# A minibinder against a DnaB-like helicase domain

A tryptophan, with a second one right beside it, marks this site on a DnaB-like helicase N-terminal domain-containing protein from Caballeronia. The binder has 70 residues and meets the site with two helices and their connecting loop. All structures and effects on binding here are computed predictions, with nothing measured.

Target sequence: MNFESDRFTQAEQRVLACLLQDTRALLRCPNLMPNDFRHGLHGSIFATIRALEKEGQPVNVPSVHAYLCKWWRLTDAGIAAYLQALGAIPVRPPREIGHFAAVMRNGKWT

Starting binder: DAELERELRAFQRSSLAFARRILVGDLAYFKRQRRKQIAGKRSRRFVRRFNRFLDRDLDALAREMEAAAQ

Computed backbone of the complex, before any changes:
Amino acid sequence: MNFESDRFTQAEQRVLACLLQDTRALLRCPNLMPNDFRHGLHGSIFATIRALEKEGQPVNVPSVHAYLCKWWRLTDAGIAAYLQALGAIPVRPPREIGHFAAVMRNGKWT
Amino acid sequence: DAELERELRAFQRSSLAFARRILVGDLAYFKRQRRKQIAGKRSRRFVRRFNRFLDRDLDALAREMEAAAQ
């Protein structure tokens, strides 16, 4: 993985994993915003997923990576591998995304 | 000078094109990321003028996008 193994970072990764595996999970976290992510890369990935959904485009590792490169100008060599690793995290997208979203948001003020 | 103007206008144009593709609700996030991207990496004049563009032209874009969504 690429960040510290704290519970908030792990929750952010699992939200993104859910969305990479089933974008319909967005319906289960309607209040989540890119600014809720502590890590800028995660916020940009989330904003990318929302933009692709708005355009009616597929959401998967290749499409998210291409969007990050083209529009966010995020071209670091490890990003593609990181996205692949996120997509492989064992999660249950519609069942679990709400829990992970709550975990990542609850610690922002403390 | 002429180089600063050329770079500034190019960055403004690409930023506006990108802003049209994202959700209107995410424009605040977009503005924050662009400010971070140039902070400490560009001259004070560049940063000041680009931040003004973000505040003026993105407000106009937001109004356009909200009208189109109805």

The target's tryptophans are Trp71 and Trp72. Each variant is compared with the parent sequence, the best design up to that point.

## Helix 1 and the loop

Ala17Phe/Phe18Gln changes two neighbors in binder helix 1. Ala17 grazes target Trp71, while Phe18 rests against Tyr67, Trp71 and Trp72. The flag on this variant is a large predicted affinity loss, with no reliable binding pose. Polar glutamine probably replaces the ring poorly in this aromatic cluster, though added bulk at 17 may contribute.

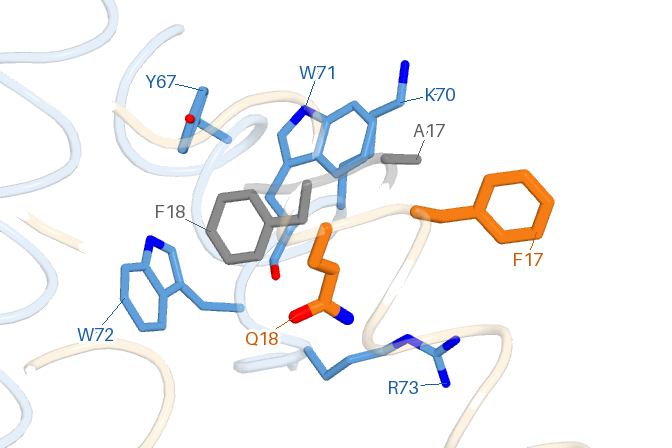
Ala17Phe/Phe18Gln near target Tyr67, Trp71 and Trp72, with old side chains gray, new ones orange and target residues blue. Each close-up shows one of several predicted models, with close polar atoms joined by dashes; the text counts only contacts that most of the models share.

Ser14Gln/Leu23Phe alters binder Ser14, which just reaches target Arg73, and loop residue Leu23, which lies against target Arg50 and Lys54. Predicted affinity is higher than the parent's, and both changes carry forward. Gln14 hydrogen-bonds to the backbone of target Lys70 and Trp71 and contacts Arg73, Phe23 keeps the leucine's partners, and binder Gln37 gains a hydrogen bond to the Trp72 backbone. Glutamine's reach is a plausible cause, but neither change is tested alone.

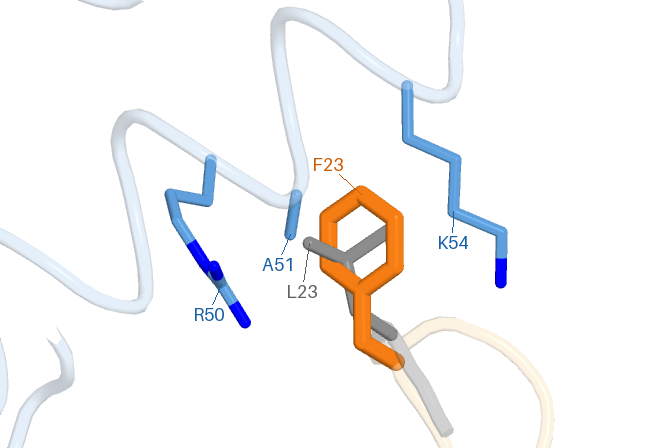
Leu23Phe beside target Arg50, Ala51 and Lys54.

Ala17Glu replaces a binder alanine that now sits against target Trp71. Given this change, the binder is predicted to bind about as well, so the parent stays. Glu17 keeps the same contact and finds no charged partner, suggesting room at this position but little to gain from an acid.

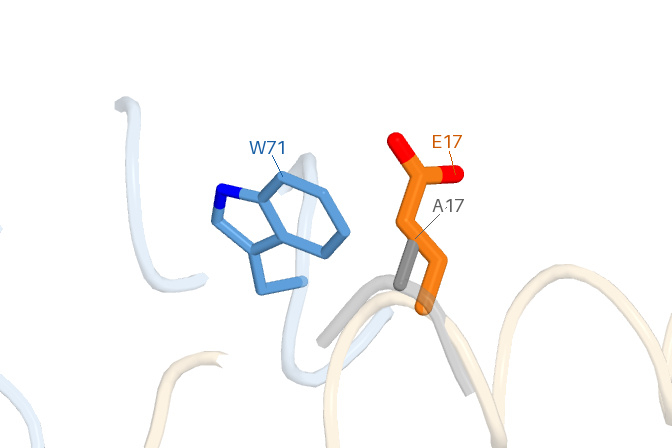
Ala17Glu next to target Trp71.

## The helices around the tryptophan pair

Phe18Leu/Arg34Met changes the binder ring touching target Tyr67, Trp71 and Trp72, and a helix 2 arginine that hydrogen-bonds to the Trp71 backbone. This form is predicted to perform far worse than the parent, and cannot be placed with confidence. Leucine lacks the flat aromatic face and methionine the hydrogen-bond donors; either could matter.

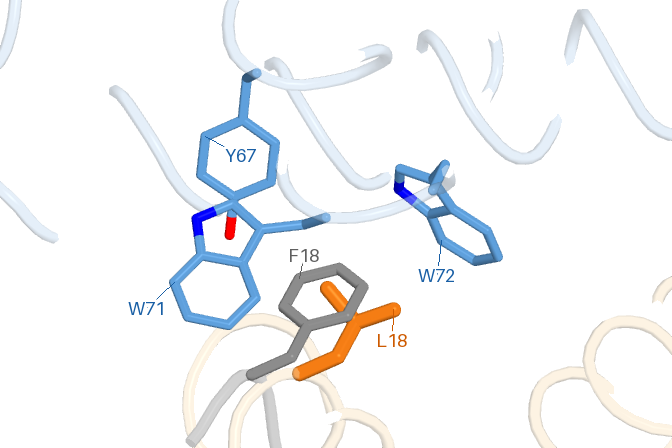
Phe18Leu among target Tyr67, Trp71 and Trp72.

Phe18Leu/Tyr29Ile pairs the same change at 18 with one at binder Tyr29, which contacts target Pro34, Gly43, Ser44 and Trp72 and hydrogen-bonds to Gly40 and Ser44. There is reason to expect much weaker binding. No dependable pose emerges, perhaps because both aliphatic side chains cover less surface than the rings they replace.

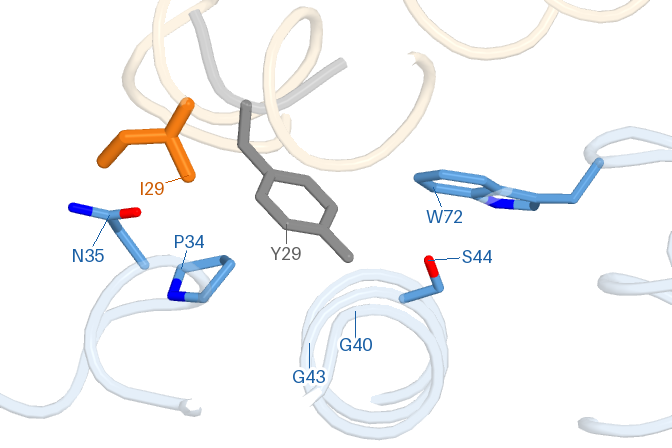
Tyr29Ile near target Pro34, Gly40, Gly43, Ser44 and Trp72.

Ala17Ile/Phe18Ser revisits the binder alanine on target Trp71 and the phenylalanine in the aromatic cluster. The prediction flags a large affinity loss and leaves the pose unresolved. Small, polar serine would leave the cluster uncovered. Every variant that removes Phe18 fares badly, which points to that ring, although each carries a second change.

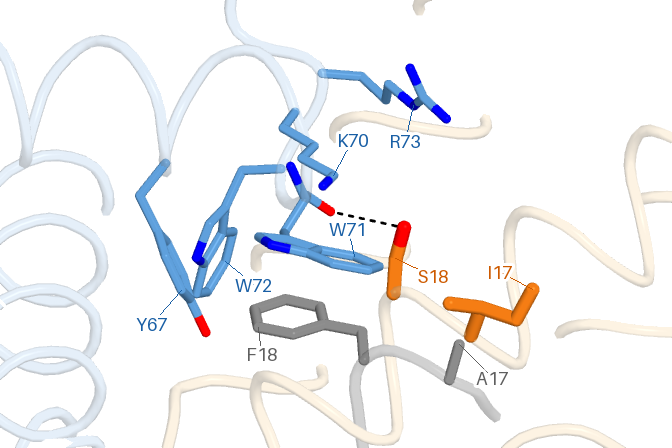
Ala17Ile/Phe18Ser facing target Tyr67, Trp71 and Trp72.

Tyr29Glu/Phe30Tyr alters two binder rings that touch target Trp72, the first also lying over Pro34, Gly43 and Ser44. Modelled affinity falls far below the parent's, with no trustworthy pose. Burying a carboxylate on this uncharged patch is probably costly, though the new hydroxyl at 30 cannot be excluded.

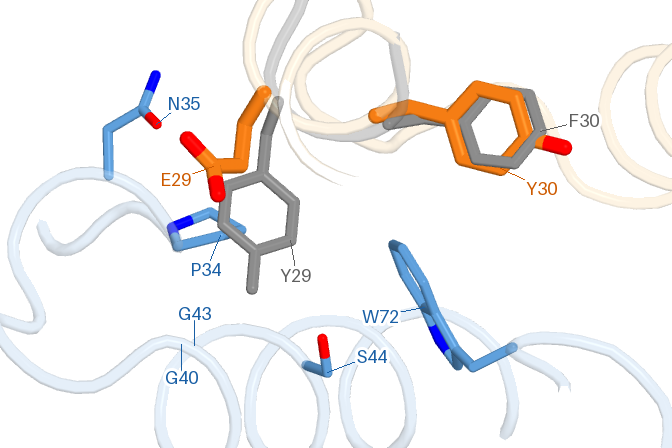
Tyr29Glu/Phe30Tyr laid onto the parent's pose, near target Pro34, Ser44 and Trp72.

Gln14Ala/Arg20Gln changes binder Gln14, which bonds to the target's Lys70 and Trp71 backbone, and Arg20, which has no lasting target contact. With these changes the binder is expected to bind far worse, and its placement becomes uncertain. Alanine cannot make glutamine's side-chain hydrogen bonds, the more obvious explanation, but an indirect role for Arg20 remains possible.

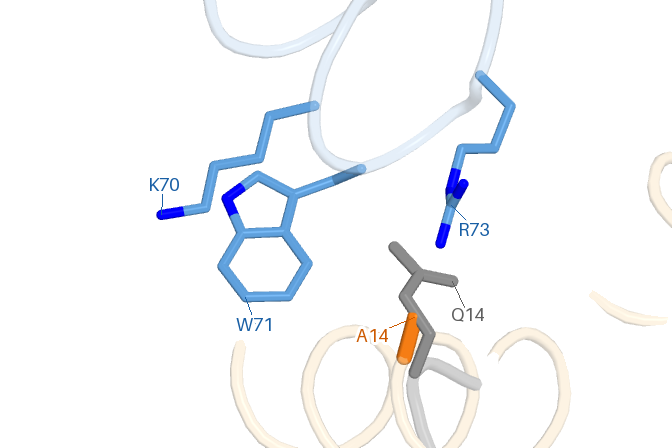
Gln14Ala beside target Lys70, Trp71 and Arg73.

Arg32Tyr/Arg34Phe replaces two binder arginines, hydrogen-bonded respectively to target Asn35 and the Trp71 backbone. This form is computed to perform much worse than the parent and has no credible pose. Rigid rings presumably cannot reproduce the polar contacts of long, flexible arginines.

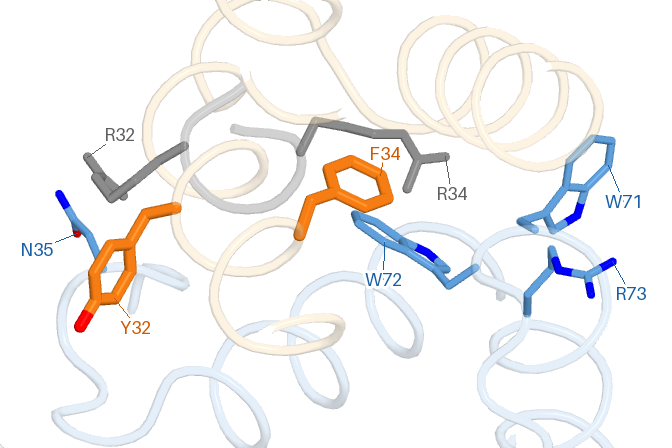
Arg32Tyr/Arg34Phe near target Asn35, Trp71, Trp72 and Arg73.

Arg32Tyr/Arg34Pro changes the same partners of target Asn35 and Trp71. Much weaker binding is expected, again without a settled pose. Proline offers no hydrogen-bond donor and may also distort helix 2. Since both variants share Arg32Tyr, the two positions cannot be judged separately.

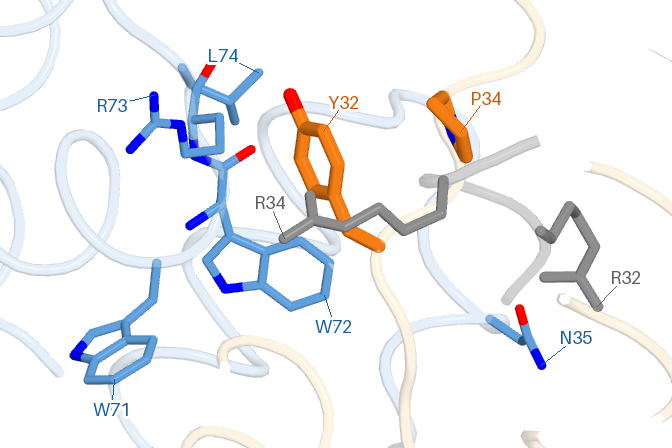
Arg32Tyr/Arg34Pro laid onto the parent's pose, near target Asn35, Trp71 and Trp72.

## The charged rim and the Gly43 patch

Arg21Tyr acts on a binder arginine that forms a salt bridge with target Glu55 and leans on Trp71. It is flagged for a large predicted affinity loss, with no convincing pose. This single change isolates position 21: tyrosine might still lie against a tryptophan, but it lacks the positive charge that appears to matter here.

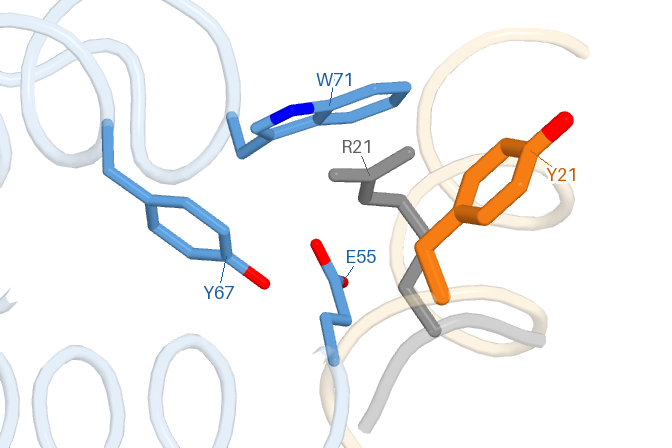
Arg21Tyr laid onto the parent's pose, near target Glu55, Tyr67 and Trp71.

Ser15Asp/Tyr29Phe changes binder Ser15, which has no persistent target contact, and Tyr29, which hydrogen-bonds to target Gly40 and Ser44. Predicted affinity is far higher, and this variant becomes the parent sequence. Asp15 forms a salt bridge with target Arg73, which also gains contacts from binder Phe11 and Gln14 and now lies close to the like charge of binder Arg34. Gln14 loses its bond to the Trp71 backbone. Phe29 keeps the ring's contacts and adds target Asn35, so the tyrosine's hydrogen bonds appear dispensable. The salt bridge may drive the gain, but the two changes share the credit.

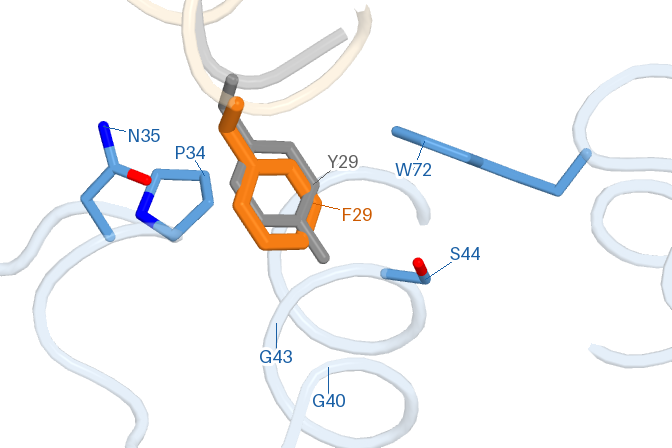
Tyr29Phe against target Pro34, Asn35, Gly43, Ser44 and Trp72.

Asp15Ala/Phe29Trp changes the binder's acidic partner for target Arg73 and its ring over Gly43 and Ser44. So altered, the binder is predicted to bind much worse, and no firm pose is found. The salt bridge becomes impossible, and tryptophan may be too large for the patch.

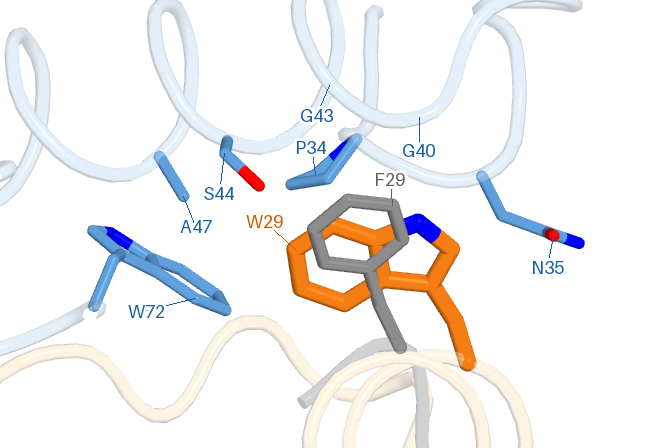
Phe29Trp near target Pro34, Gly43, Ser44, Ala47 and Trp72.

Asp26Gln/Arg34Glu involves binder Asp26, which touches target Pro34 and pairs with Arg50, and binder Arg34, which bonds to the backbone of both tryptophans near Arg73. This form is predicted to perform far worse than the parent, with its position undetermined. Glutamate might relieve repulsion from Arg73, but it cannot donate to backbone carbonyls, and glutamine gives up the Arg50 salt bridge. Either loss could be responsible.

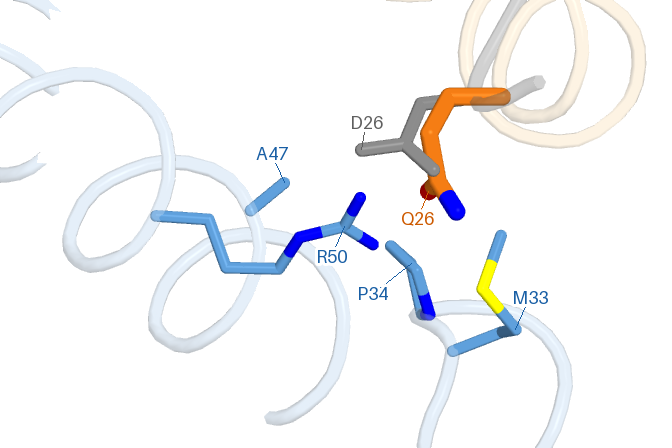
Asp26Gln laid onto the parent's pose, near target Pro34, Ala47 and Arg50.

## The Lys54 and Arg73 flanks

Ile22Leu changes a binder loop residue that by now only brushes target Lys54 and Tyr67. There is reason to expect stronger binding, and Leu22 joins the parent sequence. The backbones of binder Leu22 and Arg21 both hydrogen-bond to Lys54, a contact that position 22 also made in the starting design. Moving the side-chain branch away from the backbone may let the loop settle more favorably.

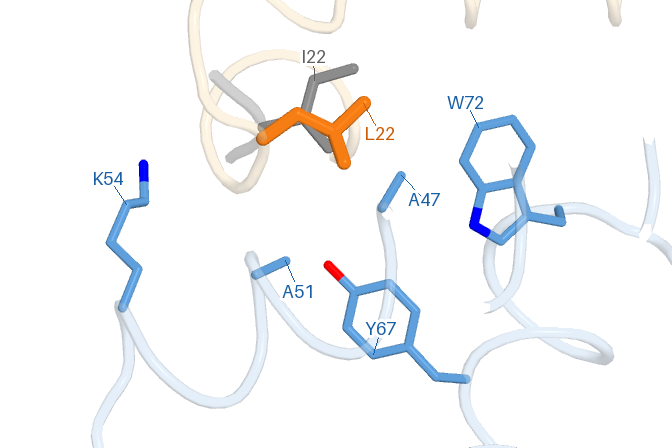
Ile22Leu near target Ala51, Lys54, Tyr67 and Trp72.

Phe11Leu changes a binder residue that lies against target Arg73 and hydrogen-bonds to it through its own backbone. The flag here is little or no change in predicted affinity, so Phe11 stays. Leucine preserves both contacts, suggesting that aromaticity is unnecessary at 11.

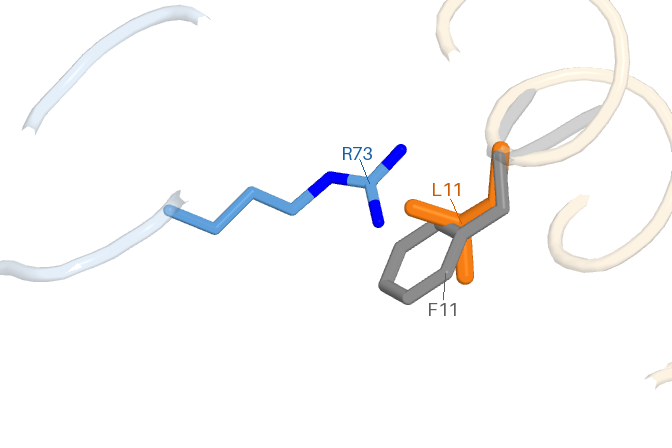
Phe11Leu beside target Arg73.

Gln14Asn/Arg21Leu alters binder Gln14, which contacts target Lys70, Trp71 and Arg73, and Arg21, which contacts Lys54, Glu55 and Trp71. Computed affinity is far below the parent's, and no pose is well supported. Leucine forfeits the Glu55 salt bridge, as tyrosine did, and asparagine may be too short for glutamine's hydrogen bonds.

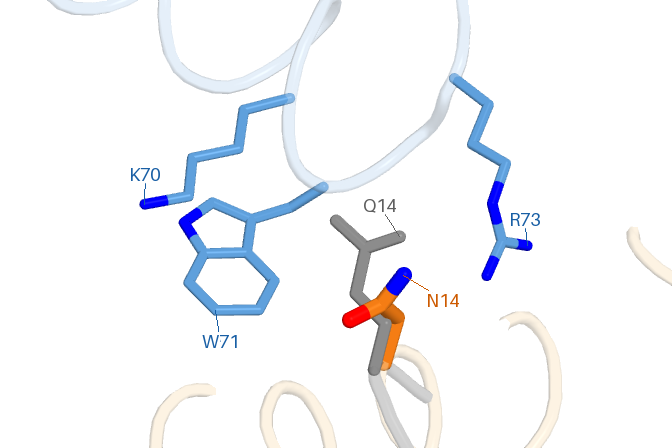
Gln14Asn laid onto the parent's pose, near target Lys70, Trp71 and Arg73.

Arg21Glu reverses the binder charge paired with target Glu55. With this change the binder is predicted to bind worse, and the parent stays. Glu21 sits near the like charge of Glu55, while binder Ala17 loses contact with Trp71 and Leu22 loses its bond to Lys54. Repulsion probably shifts this stretch of the binder, though the contacts do not explain why the predicted loss is milder than with tyrosine.

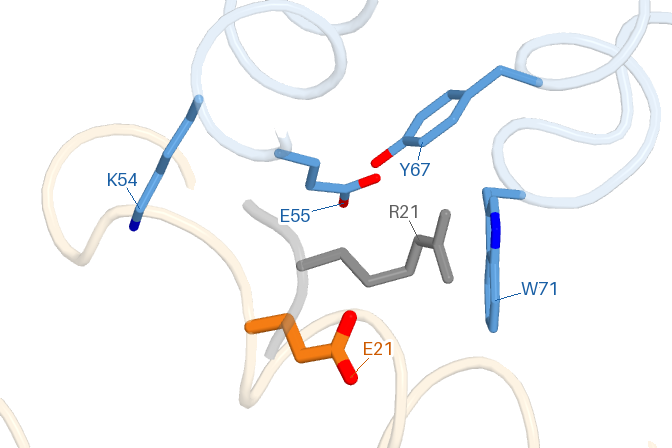
Arg21Glu near target Lys54, Glu55, Tyr67 and Trp71.

## What the target wants

The best design carries Ser14Gln/Ser15Asp/Ile22Leu/Leu23Phe/Tyr29Phe. It is predicted to bind far better than the start, with a confidently modelled interface.

Final binder: DAELERELRAFQRQDLAFARRLFVGDLAFFKRQRRKQIAGKRSRRFVRRFNRFLDRDLDALAREMEAAAQ

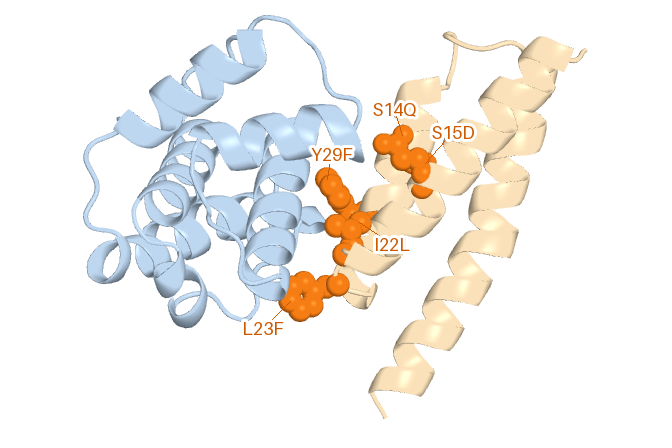
The final complex, with the target pale blue, the binder pale orange and side chains that differ from the start as orange spheres.

The predictions favor an aromatic core: binder Phe18 against target Tyr67, Trp71 and Trp72, Phe29 over Pro34, Gly43 and Ser44, and Phe30 on Trp72. Around it they favor complementary charges, with binder Arg21 facing Glu55, Asp15 facing Arg73 and Asp26 facing Arg50. Long hydrogen-bond donors at binder 14, 32 and 34 suit target Asn35 and the exposed backbone from Lys70 to Trp72. In the loop, Leu22 and Phe23 suit the surface around target Lys54, while binder position 11 tolerates leucine and 17 tolerates glutamate.

The predictions disfavor losing the positive charge at 21, removing the rings at 18 or 29, enlarging 29 to tryptophan, shortening Gln14, and replacing Asp15, Asp26, Arg32 or Arg34. Among these, only position 21 is tested alone, so the other cautions are inferences from paired changes.